Antibody substitutions against endoribonuclease YbeY

The binder covers a mostly helical surface of YbeY from Eubacteriales, where aromatic and aliphatic side chains lie among many charged ones. It is an antibody Fv with a heavy chain (HC) and a light chain (LC). Every structure and binding outcome here is predicted, and none is measured.

Target sequence: MTLFIENELEEAVPEEVRAWMEASVQAVCDYVECPYDYEVGITVTDNAGIRELNLEHRGKDTPTDVLSFPMTAYPEPGDFALLEEDTEAFNPDTGELVLGDMVLSLEKAKEQAEDYGHSLEREVSFLVVHSMLHLFGYDHEEPRQEERMLQAQKEVLARMGVGR

Starting design: VH: EVQLVESGGGLVQPGRSLRLSCTTSGFTFAASIMSWFRQAPGKGLEWVGFIDMEILGGTAEYAAFVKGRFTISRDDSRSIAYLQMTSLKPEDTAVYYCSRQDYLDPEKNYWGQGTLVTVSS VL: DILMTQTPLSLSVTPGQPASISCKSSQSLPKSNVKGKYYWYLQKPGQSPQLLIYENSNRPSGVPERFSGSGSGTDFTLKIRRVEAEDVGVYYCMQQFKAVYTFGQGTKVEIK

Numbering is sequential along each chain, rather than by an antibody scheme. Binder residues are marked HC or LC, and unmarked residues belong to the target. Each trial is compared with the parent sequence, the best design up to that point.

Trial 1. Problem: What is the net effect on binding of changing HC aspartate 52 to asparagine, HC leucine 56 to arginine and HC glycine 57 to lysine? Solution: A large predicted loss, with no reliable placement of the binder. In the parent's CDR-H2, HC Asp52 hydrogen-bonds to His118, while HC Leu56 rests against His118, Arg122 and Phe126. Two new positive charges near Arg122 may be repelled, though there is no trustworthy structure to check.

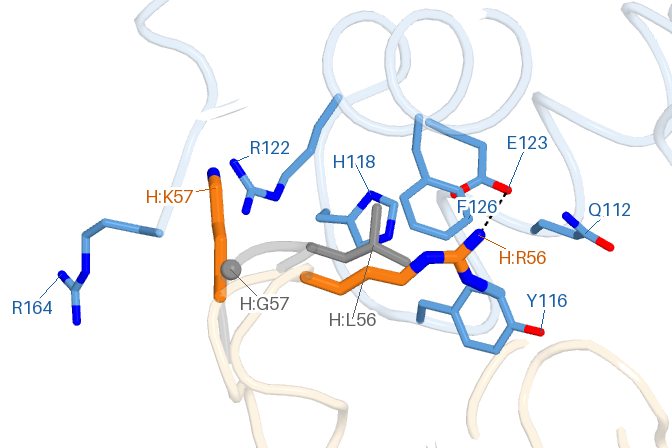
HC leucine 56 to arginine and HC glycine 57 to lysine near His118, Arg122 and Phe126, with old side chains gray, new ones orange and target residues blue. Each close-up shows one of several predicted models, with close polar atoms joined by dashes; the text counts only contacts that most of the models share.

Trial 2. Problem: Predict how HC alanine 30 to tyrosine, HC glycine 57 to alanine and LC glutamine 96 to tyrosine affect complex formation. Solution: It is predicted to be strongly disfavoured, and no convincing complex emerges. HC Ala30 lies against Leu150, LC Gln96 against Asp115, and HC Gly57 just grazes Arg122. Every replacement is larger, so crowding is plausible, but its source cannot be singled out.

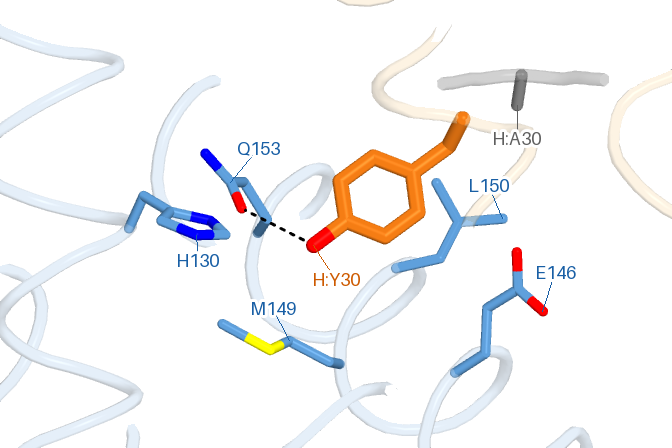
HC alanine 30 to tyrosine near Glu146, Leu150 and Gln153.

Trial 3. Problem: Would you expect HC phenylalanine 50 to arginine, HC glycine 57 to lysine and HC threonine 59 to glutamine to destabilise the complex? Solution: Yes, the predicted destabilisation is large. HC Arg50 retains the phenylalanine's contact with Tyr116 and adds a hydrogen bond to the Asp115 backbone, while HC Gln59 only brushes Gly117. However, HC Lys57 sets its positive charge against Arg122, and the hydrogen bonds from HC Asp52 to His118 and LC Asn58 to Thr62 disappear. Repulsion and a disturbed fit may outweigh the new bond.

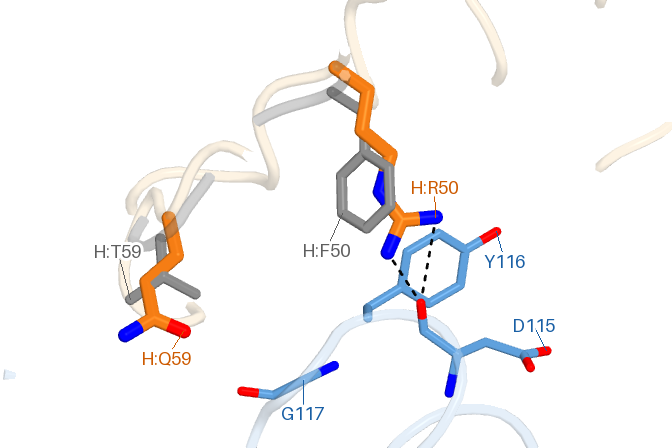
HC phenylalanine 50 to arginine and HC threonine 59 to glutamine beside Asp115, Tyr116 and Gly117.

Trial 4. Problem: Is combining HC phenylalanine 50 to lysine, HC glycine 57 to leucine and LC asparagine 58 to glutamate deleterious to binding? Solution: Yes, severely so in the prediction. HC Lys50 trades packing on Tyr116 for a hydrogen bond to the Asp115 backbone. HC Leu57 reaches Gly163 and Arg164, and LC Glu58 keeps the bond to Thr62 while adding a salt bridge to Arg51. These gains leave the result partly unexplained. Losing the aromatic ring may be costly, or CDR-H2 may need glycine's backbone freedom.

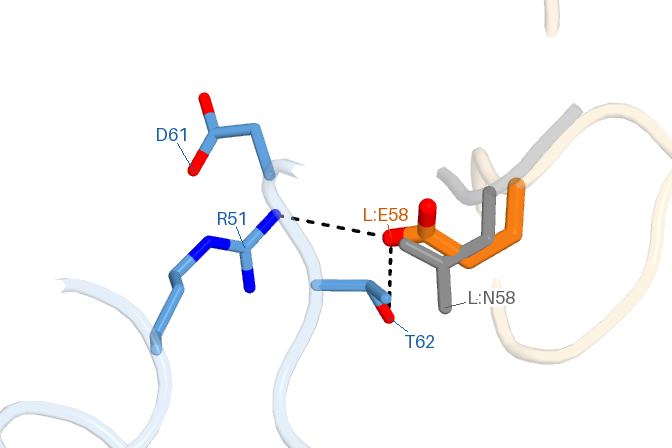
LC asparagine 58 to glutamate beside Arg51, Asp61 and Thr62.

Trial 5. Problem: The claim is that HC phenylalanine 50 to leucine, HC leucine 56 to arginine and HC tyrosine 103 to serine make a better binder. Agree or disagree? Solution: Disagree; predicted binding is far worse, with no dependable docking arrangement. In the parent, HC Tyr103 of CDR-H3 nestles among Tyr116, His118, Glu123 and Phe126, hydrogen-bonding to His118 and Glu123. Serine is too short to fill that space, and the other substitutions probably weaken packing on the same aromatic patch.

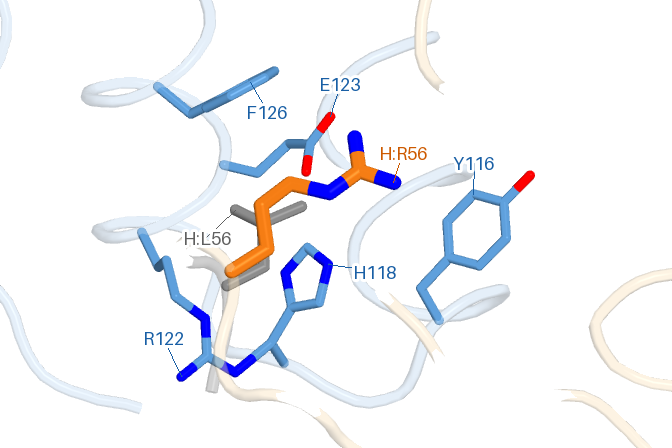
HC leucine 56 to arginine near His118, Arg122 and Phe126.

Trial 6. Problem: What is the net effect of HC tyrosine 103 to isoleucine, LC lysine 37 to arginine and LC alanine 99 to asparagine? Solution: A large loss in predicted binding. HC Ile103 still touches Tyr116 and Phe126 but gives up His118 and Glu123. LC Arg37 preserves the salt bridge to Asp115 and meets Glu111, while LC Asn99 remains marginal. The missing polar contacts are a likely cost, although HC Leu56 also stops packing against Arg122 and LC Asn58 loses its bond to Thr62.

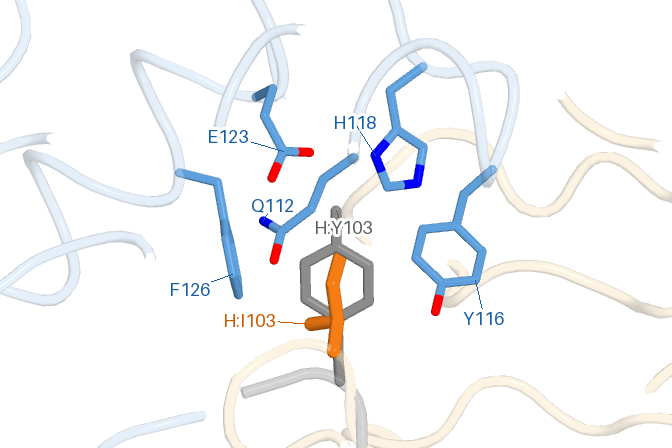
HC tyrosine 103 to isoleucine among Tyr116, His118, Glu123 and Phe126.

Trial 7. Problem: Predict the outcome of HC threonine 28 to valine, HC isoleucine 33 to valine and LC glycine 36 to alanine. Solution: Complex formation is predicted to be essentially unaffected. In CDR-H1, HC Val28 gives up threonine's hydrogen bond to Glu146 but lies against Pro143, Glu146 and Glu147, perhaps an even exchange. HC Val33 maintains contact with Tyr116, and LC Ala36, like the glycine, has no consistent partner. The parent stays.

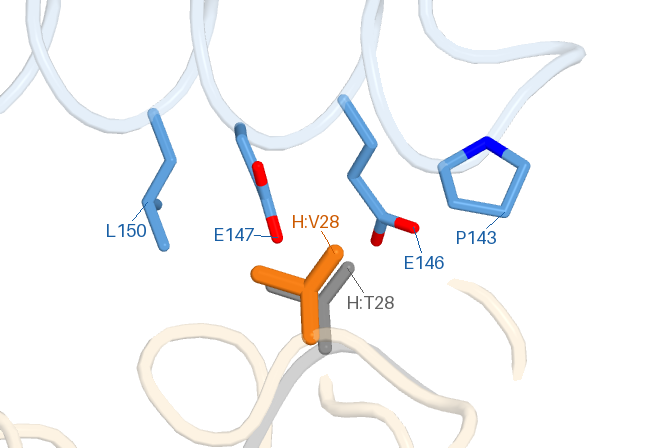
HC threonine 28 to valine beside Pro143, Glu146 and Glu147.

Trial 8. Problem: Would you expect HC threonine 28 to asparagine, HC isoleucine 33 to asparagine and LC lysine 98 to isoleucine to destabilise the complex? Solution: Yes, the modelled complex is much less stable. HC Asn28 loses the bond to Glu146 without gaining valine's broader contact. HC Asn33 still meets Tyr116, but a polar amide probably suits that ring less well than a hydrocarbon does. LC Ile98 removes a positive charge from the fringe of Glu114 and Asp115, which may also matter.

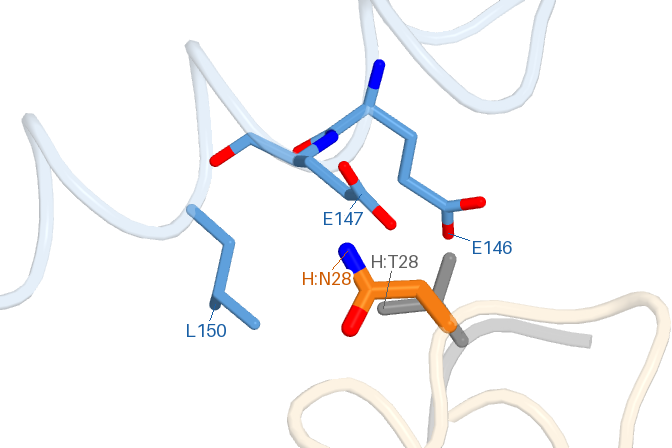
HC threonine 28 to asparagine near Glu146, Glu147 and Leu150.

Trial 9. Problem: Is the combination of HC alanine 31 to threonine, HC isoleucine 55 to glutamine and HC glutamine 101 to leucine deleterious? Solution: Yes, it is predicted to be highly deleterious. HC Ile55 spans Phe126, Gln153, Lys154 and Leu157. Glutamine keeps Phe126 and hydrogen-bonds to Gln153, but lets go of Lys154 and Leu157. HC Thr31 and HC Leu101 make only glancing contacts, so reduced hydrophobic packing is a reasonable suspect, alongside a lost bond from LC Asn58 to Thr62.

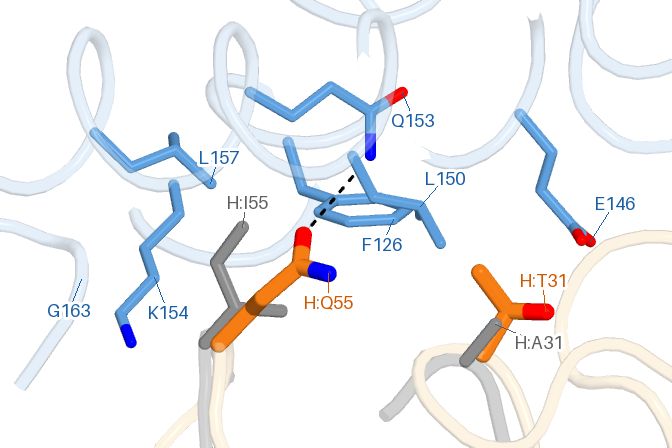
HC isoleucine 55 to glutamine and HC alanine 31 to threonine near Phe126, Leu150, Gln153 and Leu157.

Trial 10. Problem: Suppose someone claims that HC aspartate 52 to histidine, HC leucine 56 to tyrosine and LC alanine 99 to tyrosine improve binding. Do you agree? Solution: Disagree; the variant is expected to bind far worse, and its position on the target is unresolved. Rings replace both HC residues that meet His118, as well as a small LC residue bordering Asp115 and Gly117. There may be too little room for them.

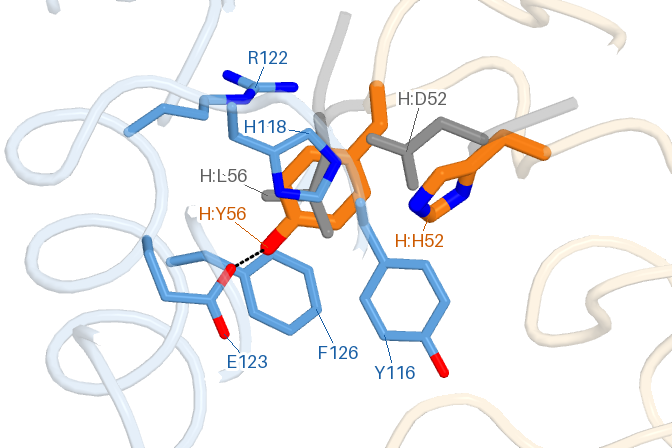
HC leucine 56 to tyrosine and HC aspartate 52 to histidine around Tyr116, His118 and Arg122.

Trial 11. Problem: What net effect follows from HC tyrosine 103 to phenylalanine, LC asparagine 58 to glutamine and LC tyrosine 101 to alanine? Solution: Predicted binding falls sharply. HC Phe103 keeps the ring against Tyr116, His118 and Phe126, but without a hydroxyl it cannot hydrogen-bond to His118 or Glu123. LC Gln58 preserves the bond to Thr62, and LC Ala101 loses a faint contact with Tyr116. The hydroxyl looks important, although the accompanying substitutions prevent a clean test.

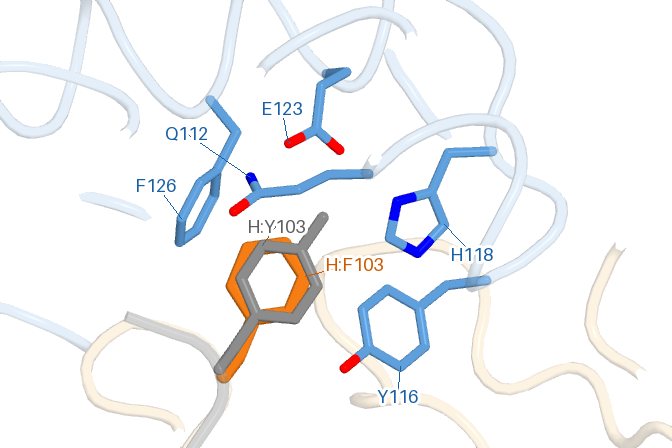
HC tyrosine 103 to phenylalanine among Tyr116, His118, Glu123 and Phe126.

Trial 12. Problem: Predict the effect on complex formation of HC aspartate 52 to asparagine, LC valine 34 to isoleucine and LC alanine 99 to threonine. Solution: It is predicted to be favoured. HC Asn52 keeps the bond to His118 and adds one to the Tyr116 backbone, plausibly because its amide can donate hydrogen bonds. LC Thr99 now reaches Tyr116, and LC Ile34 brushes Glu114. Further hydrogen bonds join HC Gln101 to Tyr116 and LC Gln96 to the Asp115 backbone. HC Asn52 also appeared in trial 1, suggesting that its companions caused that loss. This variant becomes the parent sequence.

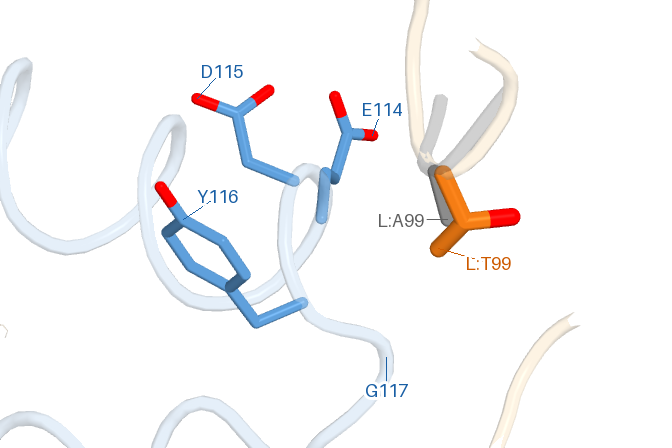
LC alanine 99 to threonine beside Glu114, Asp115, Tyr116 and Gly117.

Trial 13. Problem: Would you expect HC threonine 28 to valine, HC alanine 30 to glycine and LC tyrosine 101 to arginine to destabilise the complex? Solution: No, it is predicted to be stabilised. HC Val28 again exchanges a hydrogen bond for packing across Pro143, Glu146 and Glu147, while HC Gly30 retains little contact with Leu150. LC Arg101 replaces a faint touch on Tyr116 with a bond to the Asp115 backbone, and LC Gln96 shifts its bond to that residue's side chain. Since HC Val28 was part of a neutral trial, this arrangement around Asp115 is an appealing but unproven explanation. All three substitutions enter the parent sequence.

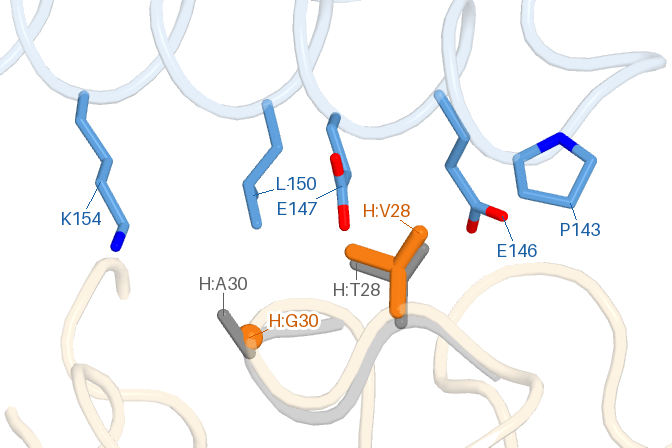
HC threonine 28 to valine and HC alanine 30 to glycine near Pro143, Glu146, Glu147 and Leu150.

Trial 14. Problem: Is combining HC isoleucine 33 to threonine, HC threonine 59 to lysine and HC tyrosine 103 to tryptophan deleterious? Solution: Yes, predicted binding is worse. HC Trp103 lies against Phe126, Leu127 and His130, abandoning Tyr116, His118 and Glu123. HC Leu104 loses Phe126, and HC Asn52 loses its bond to the Tyr116 backbone. HC Thr33 still touches Tyr116, and HC Lys59 only skims Gly117. The larger ring seems unable to take tyrosine's place, and the parent stays.

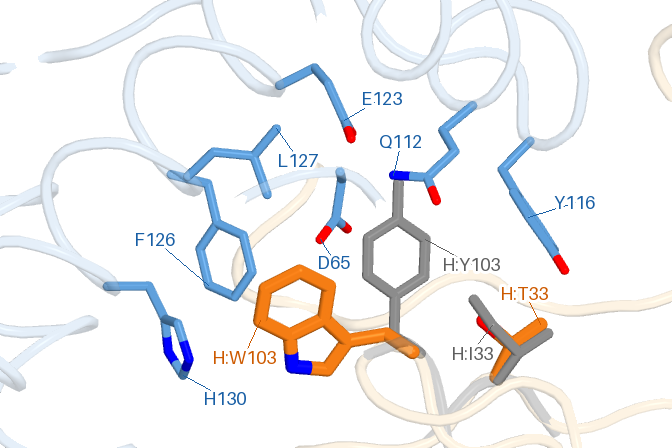
HC tyrosine 103 to tryptophan and HC isoleucine 33 to threonine near Tyr116, Phe126, Leu127 and His130.

The best design comes from trial 13. It has a confidently modelled interface and is predicted to bind better than the start, carrying HC Val28, HC Gly30, HC Asn52, LC Ile34, LC Thr99 and LC Arg101.

Final design: VH: EVQLVESGGGLVQPGRSLRLSCTTSGFVFGASIMSWFRQAPGKGLEWVGFINMEILGGTAEYAAFVKGRFTISRDDSRSIAYLQMTSLKPEDTAVYYCSRQDYLDPEKNYWGQGTLVTVSS VL: DILMTQTPLSLSVTPGQPASISCKSSQSLPKSNIKGKYYWYLQKPGQSPQLLIYENSNRPSGVPERFSGSGSGTDFTLKIRRVEAEDVGVYYCMQQFKTVRTFGQGTKVEIK

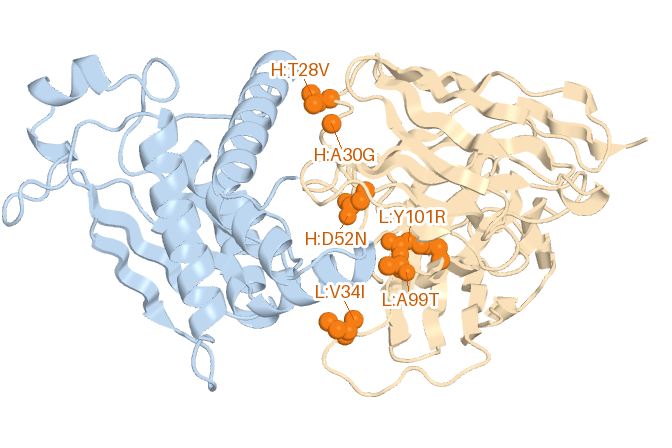
The final complex, with the target pale blue, the binder pale orange and side chains that differ from the start as orange spheres.

What does this target want? Because substitutions came in groups, each preference is an inference. The predictions favour a core built around Tyr116, His118 and Phe126. HC Tyr103 supplies both a ring and a hydroxyl for His118 and Glu123. HC Phe50 and an aliphatic residue at HC 33 cover Tyr116, while HC Met53, HC Ile55, HC Leu56 and HC Leu104 give Phe126 hydrophobic partners. Modestly sized polar residues, HC Asn52 and LC Thr99, fit beside Tyr116.

Around that core, the predictions favour positive charges and hydrogen-bond donors facing the acidic Glu111, Glu114 and Asp115, as provided by LC Lys37, LC Gln96, LC Lys98 and LC Arg101. LC Glu55 pairs with Lys108, and LC Asn58 with Thr62. They argue against positive charge near Arg122, added bulk at HC 30, polar replacements at HC 33 or HC 55, and the replacements tried for HC Phe50, HC Leu56, HC Gly57 and HC Tyr103. A new hydrogen bond or salt bridge seems to help only when the core stays intact.